Nanobody design against an Acetobacteraceae toxin

The starting design is a 112-residue nanobody that sets its CDR1 and CDR2 loops against a helical face of its target, a toxin from Acetobacteraceae (possibly just one domain of it).

Target sequence: MKQLVFSPAAKNDLLNIWDYGADNFGEDAADRYHDEIMDIMERVAAGVYQGRDASHIRAGYLKYNLRREVAFYRESDDRIEVIRILGGAMDHARHL

Starting nanobody: EVQLVESGGGLVQAGGSLRLSCVASGITSRLRYMAWYRQPPGNERDWVATIFIRYIEYADSVKGRFTVSRDNAKNTLYLQMNSLEPEDTATYYCWDDKRNIWGQGTLVTVSS

Backbone model:
């Protein structure tokens, strides 16, 4: 199982996603979605889920679609590094 | 501007307990990404615990003895310290990672 690591920017993305959920759907819903995101990324780190190639946006990147966002990450032999978690409607190349 | 104010420090005998508070003011922060650090006399600051949304991690030296909790209605982060040891003597600080803001600290002295 690879180590799951979040960049400082990805941590800030997670906080913003939580805030949006809390403001619009309540804290319980925001908590549940946060737990869902973490479970998905842990499954990616375990090799249970596989992301898709995102090299056309940034060389060496992989992506995994979440409910409303896309997680962009890099994979090495020992870790999964989540770089950003961006809204699905965003211009991802501009924000990577 | 955001301010963090720690309180609850004091003198306690080994084996005793204290609960520290960190009150955030100036914004509605919900205290989603916060940490406790401590600085023993004459030493560098050491990490104690981190809360990130719903996840809490502890330094090995405090696991099972310290518990972090928060009260979002009061914008307050707590550190419950049990089974205190003289090595826990330090000034304890809370830290807001997103804003990179530190509190003033509260001194905990554990006597043997």
């Amino acid at each position: 199982m690879k180590q799951l690591v979040f960049s400082p920017a990805a941590k800030n993305d997670l906080l913003n996603i939580w805030d949006y959920g809390a403001d619009n759907f309540g804290e319980d819903a925001a908590d549940r979605y946060h737990d869902e995101i973490m479970d998905i990324m842990e499954r990616v780190a375990a090799g249970v889920y596989q992301g898709r190639d995102a090299s056309h946006i940034r060389a060496g990147y992989l992506k995994y679609n979440l409910r409303r966002e896309v997680a962009f990450y890099r994979e090495s032999d020992d870790r999964i590094e989540v770089i950003r978690i961006l809204g699905g409607a965003m211009d991802h190349a501009r924000h990577l | 501007e955001v301010q963090l104010v720690e309180s609850g420090g004091g003198l306690v005998q080994a084996g005793g307990s204290l609960r520290l508070s960190c009150v955030a003011s100036g914004i509605t922060s919900r205290l989603r990404y916060m940490a406790w650090y401590r600085q023993p006399p004459g030493n560098e600051r050491d990490w104690v615990a981190t809360i990130f949304i719903r996840y809490i991690e502890y330094a090995d030296s405090v696991k099972g003895r310290f518990t972090v909790s928060r009260d979002n209605a009061k914008n307050t982060l707590y550190l419950q310290m049990n089974s205190l040891e003289p090595e826990d003597t330090a000034t304890y600080y809370c830290w807001d990672d997103k804003r990179n803001i530190w509190g003033q600290g509260t001194l905990v002295t554990v006597s043997s």

Residues are numbered sequentially along each chain, not by an antibody scheme. In CDR1, binder R30 and R32 lie against target W18, and binder Y33 against target K11 and L15. In CDR2, binder F52, I53 and Y55 cover a largely nonpolar patch around target L14, L15, H34 and M38, while binder R54 pairs with nearby aspartates. All structures and binding outcomes here are computed, not measured. Each step makes changes to the template, meaning the best binder so far.

1. Q: In CDR1, R32 touches target W18 and pairs with D19, while Y33 meets target L15 and hydrogen-bonds to K11. How does R32Y+Y33F compare with the template in predicted affinity?

A: It falls short, and the template stays. The variant cannot be placed reliably, so the cause is uncertain, though it gives up both the charge and the hydroxyl behind those polar contacts.

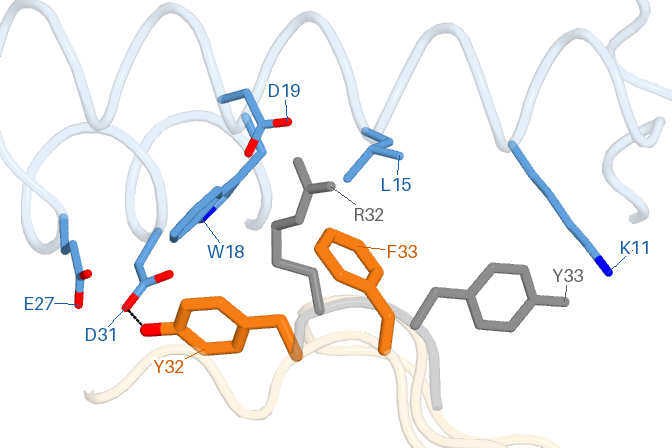
R32Y+Y33F near target K11, L15, W18 and D19, with old side chains gray, new ones orange and target residues blue. Dashes in these pictures mark polar contacts in a single prediction; the text goes by what most predictions agree on, which may be fewer bonds.

2. Q: In CDR2, F52 rests on target K11, L14, L15 and H34, and R54 forms salt bridges with target D31 and D35. Does predicted binding rise after F52W+R54P?

A: No, it falls sharply, and no dependable pose emerges. Tryptophan may crowd the patch, or proline may distort the loop.

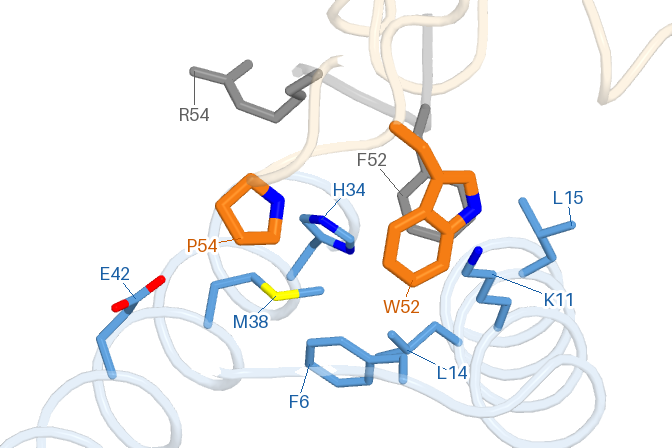
F52W+R54P near target K11, L14, L15, H34 and M38.

3. Q: Binder Y33 and F52 share target K11 and L15, while Y55 in CDR2 covers target H34 and M38. Does Y33F+F52W+Y55F weaken or strengthen the modelled association?

A: It weakens it and leaves the binder's placement unclear. The positions all remain aromatic, which suggests that ring size or the tyrosine hydroxyls matter in this template.

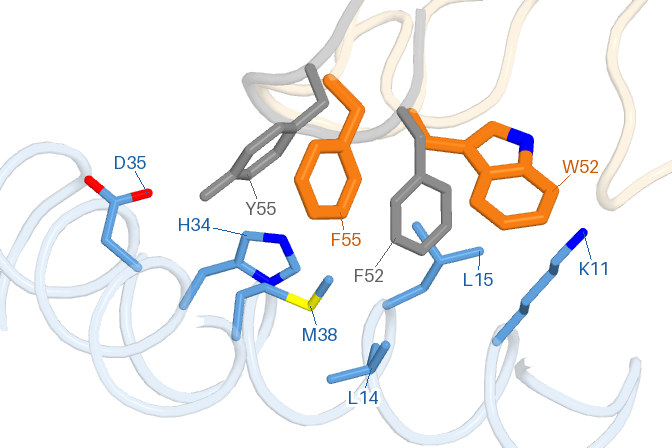
Y55F and F52W, overlaid on the template's pose, near target K11, L15, H34 and M38.

4. Q: R30 in CDR1 lies on target W18 and pairs with D23, and binder F52 sits against target L14 and L15. Would R30Q+F52Y be expected to bind better or worse than the template?

A: Much worse. There is no trustworthy structure to explain why, but losing a salt bridge or pushing a hydroxyl against leucines could each be costly.

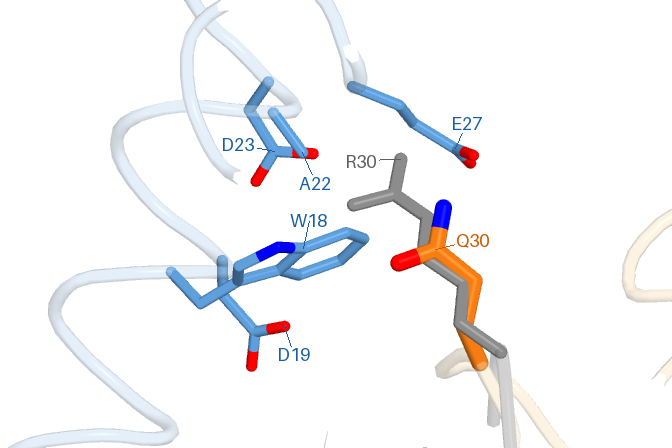
R30Q, overlaid on the template's pose, near target W18, D19, D23 and E27.

5. Q: Binder R32 contacts target W18 and D19, and binder F52 covers the target's leucine patch. Will the target be bound less tightly after R32A+F52H?

A: Yes, far less tightly in the prediction, with no settled pose. Alanine removes most of a contacting side chain and histidine brings polarity to a greasy surface, so either may contribute.

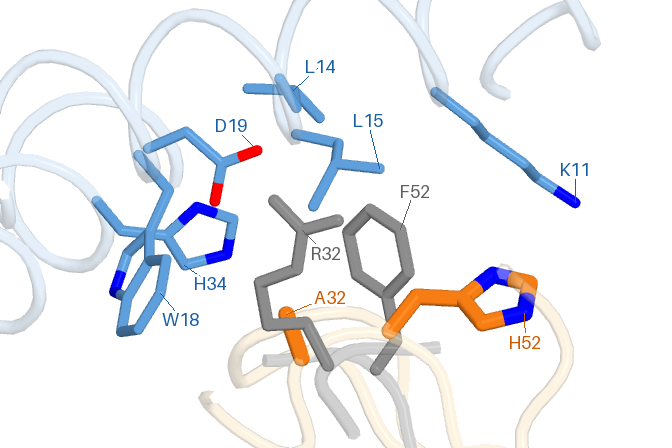
R32A+F52H near target L14, L15, W18, D19 and H34.

6. Q: K98 in CDR3 only grazes target N12 and N16. What happens to binding if we go with K98R?

A: Predicted binding is roughly unchanged, so the starting design remains the template. Arginine hydrogen-bonds to target N12 and N16, leans on L15 and pairs with D19. These added contacts do not explain the flat result.

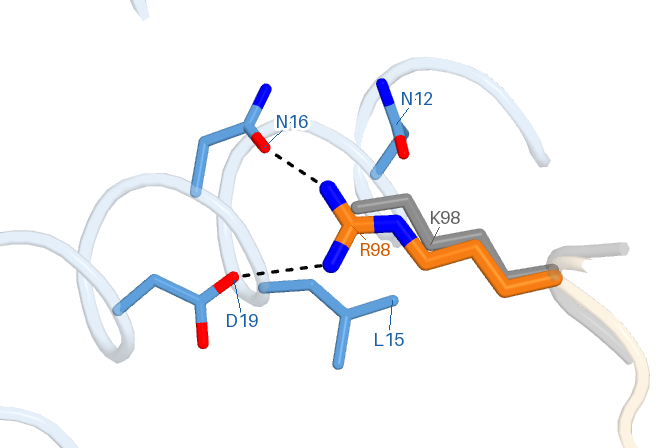
K98R near target N12, L15, N16 and D19.

7. Q: R54 in CDR2 lies against target D31 and D35 and pairs with their charges. How does R54N compare with the template in predicted affinity?

A: It outperforms the template and replaces it. N54 still touches target D31, and both it and binder Y55 hydrogen-bond to target D35, while binder Y33 stops packing against target K11. The new hydrogen bonds may make up for the salt bridges, which often add little when exposed to water.

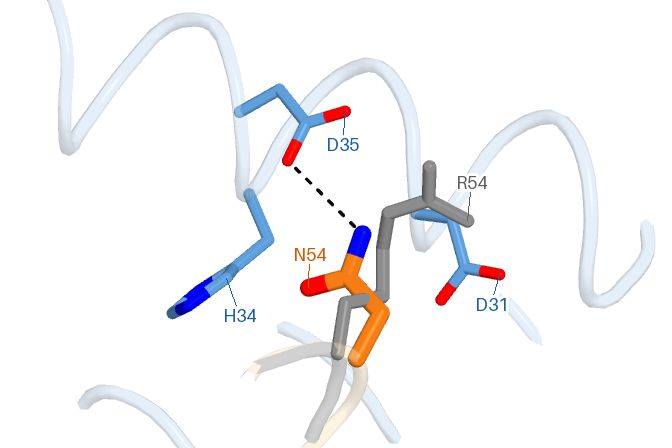
R54N near target D31, H34 and D35.

8. Q: I53 in CDR2 nestles among target L14, L15, W18 and H34. Does computed binding rise after I53L?

A: No, it drops steeply, and the pose becomes uncertain. Leucine matches isoleucine in size but branches farther from the backbone, a shape that may fit poorly with the neighbouring binder residues as they stand.

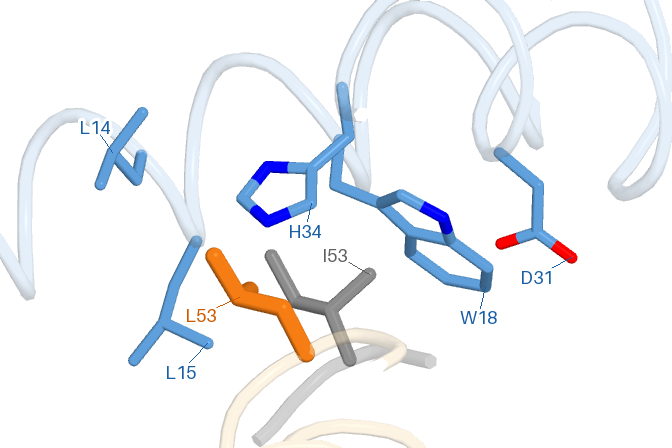
I53L, overlaid on the template's pose, near target L14, L15, W18 and H34.

9. Q: Binder R32 now lies along target L15 and W18 and pairs with D19, while binder K98 makes no lasting contact. Does R32L+K98R weaken or strengthen the predicted association?

A: It strengthens it, and both changes carry forward. L32 keeps the contact with target L15 and W18, R98 also reaches target L15, and binder R98 and R30 both pair with target D19. Leucine plausibly suits the nonpolar surface while the arginines take over the charge pairing. K98R alone made little difference earlier, but R32L is not tested separately.

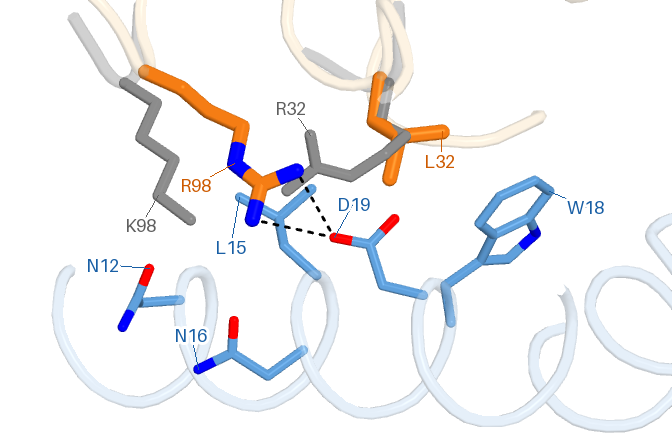
R32L+K98R near target L15, W18 and D19.

10. Q: Y33 in CDR1 rests on target L15. Would Y33E be expected to bind better or worse than the template?

A: Far worse. Glutamate hardly reaches target L15, and its negative charge is probably unwelcome beside a leucine on an already acidic face.

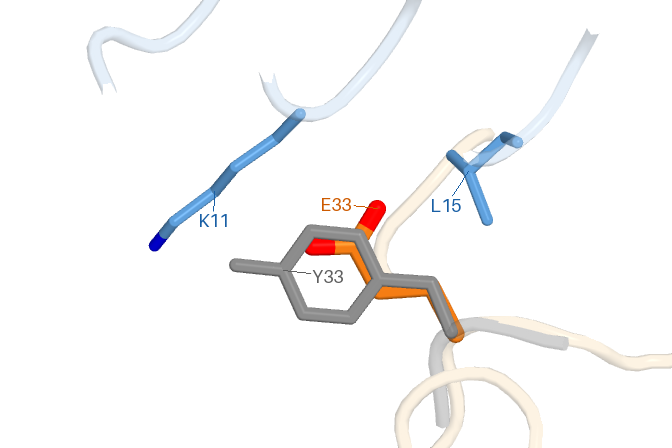
Y33E near target K11 and L15.

11. Q: F52 in CDR2 presses on target K11, L14 and L15. Will the target be bound less tightly after F52D?

A: Yes, it is predicted to be held less tightly. The binder adopts a different pose, in which D52 forms a salt bridge with target K11 but leaves the leucines. The ion pair apparently does not repay the lost nonpolar contact.

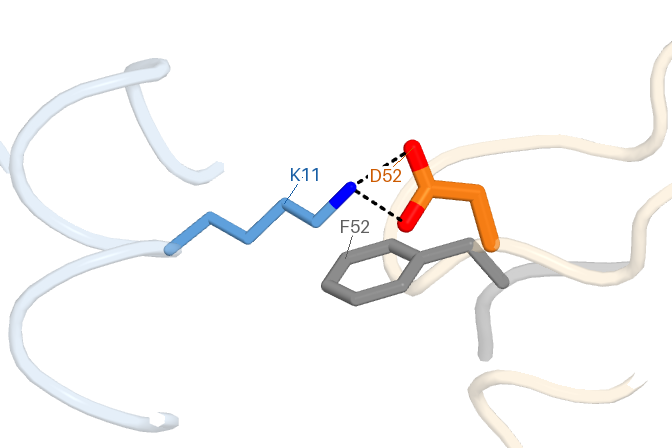
F52D near target K11, with the earlier binder overlaid on the new pose.

12. Q: Binder Y33 touches target L15, and binder N54 hydrogen-bonds to target D35. What happens to binding if we go with Y33N+N54R?

A: It improves in the model, making this the template. N33 stays against target L15, and the restored R54 pairs again with target D31 and D35. Since arginine fared less well than asparagine in step 7, the gain may come from the small, neutral N33 or from the altered surroundings.

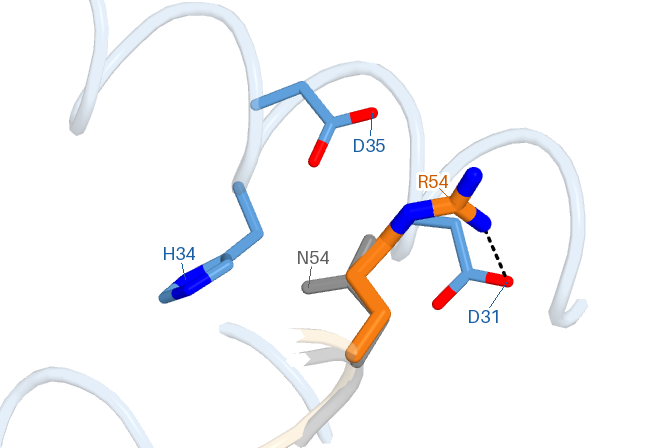
N54R near target D31, H34 and D35.

13. Q: Across CDR2, F52 meets target K11, L14, L15 and H34; I53 meets target L15, W18 and H34; and Y55 meets target H34, D35 and M38. How does F52T+I53L+Y55I compare with the template in predicted affinity?

A: It does better and becomes the template. The pose shifts, putting T52 on target K11 and L15, L53 on target L14, L15, W18 and H34, and I55 on target F6, K11 and M38. Binder R30 trades target D23 for E27, D28 and D31, while binder R54 releases target D31. Smaller neighbours may make room for the leucine that was so costly in step 8, though no single change can take the credit.

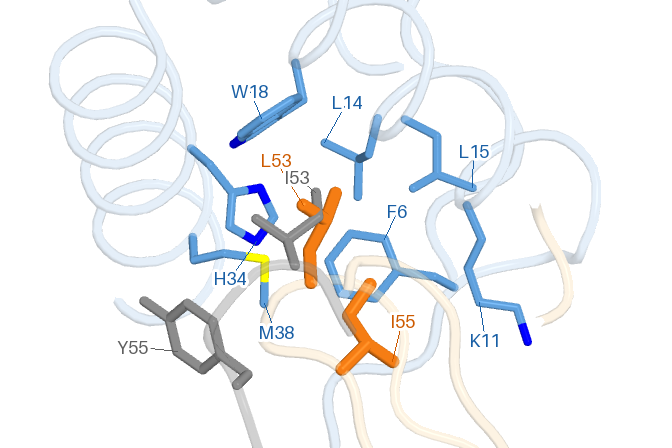
I53L and Y55I near target F6, K11, L14, W18, H34 and M38.

14. Q: Neither I56 in CDR2 nor N100 in CDR3 consistently touches the target. Does predicted binding rise after I56L+N100G?

A: No, it stays flat, and the template is kept. The replacements make no steady contact either, which probably explains the lack of effect.

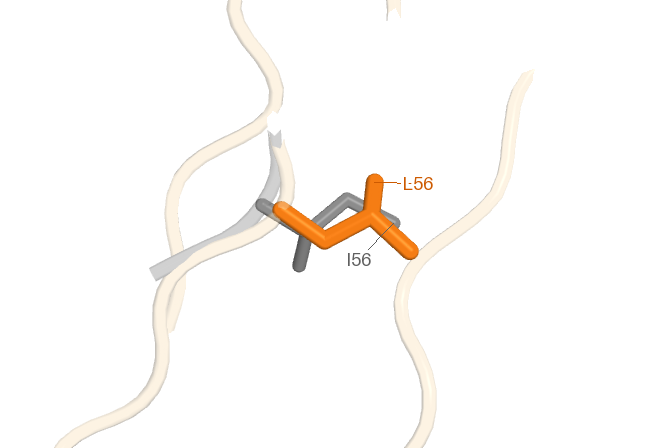
I56L, with no target residue near enough to draw.

15. Q: Binder L32 sits on target L15 and W18, and binder T52 on target K11 and L15. Does L32K+T52L weaken or strengthen the modelled association?

A: It weakens it. L52 keeps the same partners, whereas K32 retains target W18, leaves L15 and pairs with D31. Binder R30 swings from target E27, D28 and D31 back to D19 and D23. Lost nonpolar contact and competition for target D31 are plausible causes, but the bulkier L52 cannot be excluded.

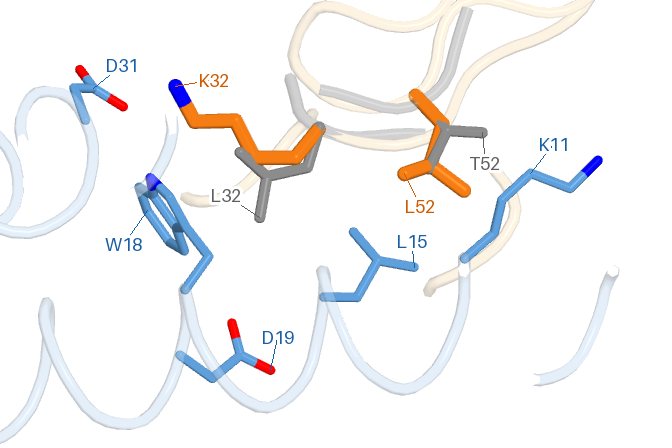
L32K+T52L near target K11, L15, W18, D19 and D31.

16. Q: Binder L32 and L53 share target L15 and W18. Binder R54 lies on target H34 and M38, makes a backbone hydrogen bond with H34 and pairs with D35, D39 and E42. Would L32I+L53M+R54W be expected to bind better or worse than the template?

A: Much worse, with no reliable placement. Tryptophan cannot replace arginine's salt bridges, and the other changes may disturb the nonpolar fit, but their effects cannot be separated.

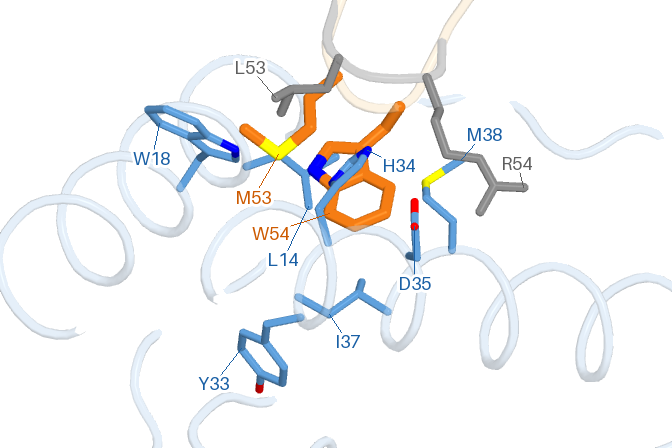
R54W and L53M, overlaid on the template's pose, near target L14, W18, H34, D35 and M38.

The best design overall comes from step 13 and is predicted to bind far better than the start. It carries R32L+Y33N+F52T+I53L+Y55I+K98R, and its interface is modelled with confidence.

Final nanobody: EVQLVESGGGLVQAGGSLRLSCVASGITSRLLNMAWYRQPPGNERDWVATITLRIIEYADSVKGRFTVSRDNAKNTLYLQMNSLEPEDTATYYCWDDRRNIWGQGTLVTVSS

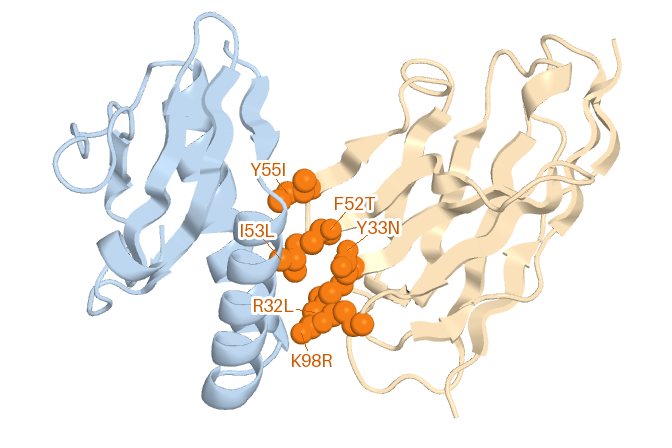
The final complex, with the target pale blue, the binder pale orange and side chains that differ from the start shown as orange spheres.

On this target, the predictions favor a compact, mostly nonpolar centre with charged residues around it. Aliphatic side chains at binder positions 32, 53 and 55 cover target F6, L14, L15, W18, H34 and M38, and the small, neutral binder residues N33 and T52 sit beside target L15. Arginines meet the acidic rim: R30 pairs with target E27, D28 and D31, R54 with target D35, D39 and E42, and R98 with target D19. Binder E57 complements target K11.

The predictions argue against acidic residues at binder positions 33 and 52. Variants with a different aromatic ring at 52, lysine at 32, or proline or tryptophan at 54 also fare worse, though always alongside other changes. An added salt bridge does not guarantee a gain, and asparagine can serve at 54 in some settings. Positions 52, 53 and 55 are best designed together, since leucine at 53 is favored here only in the company of smaller neighbours.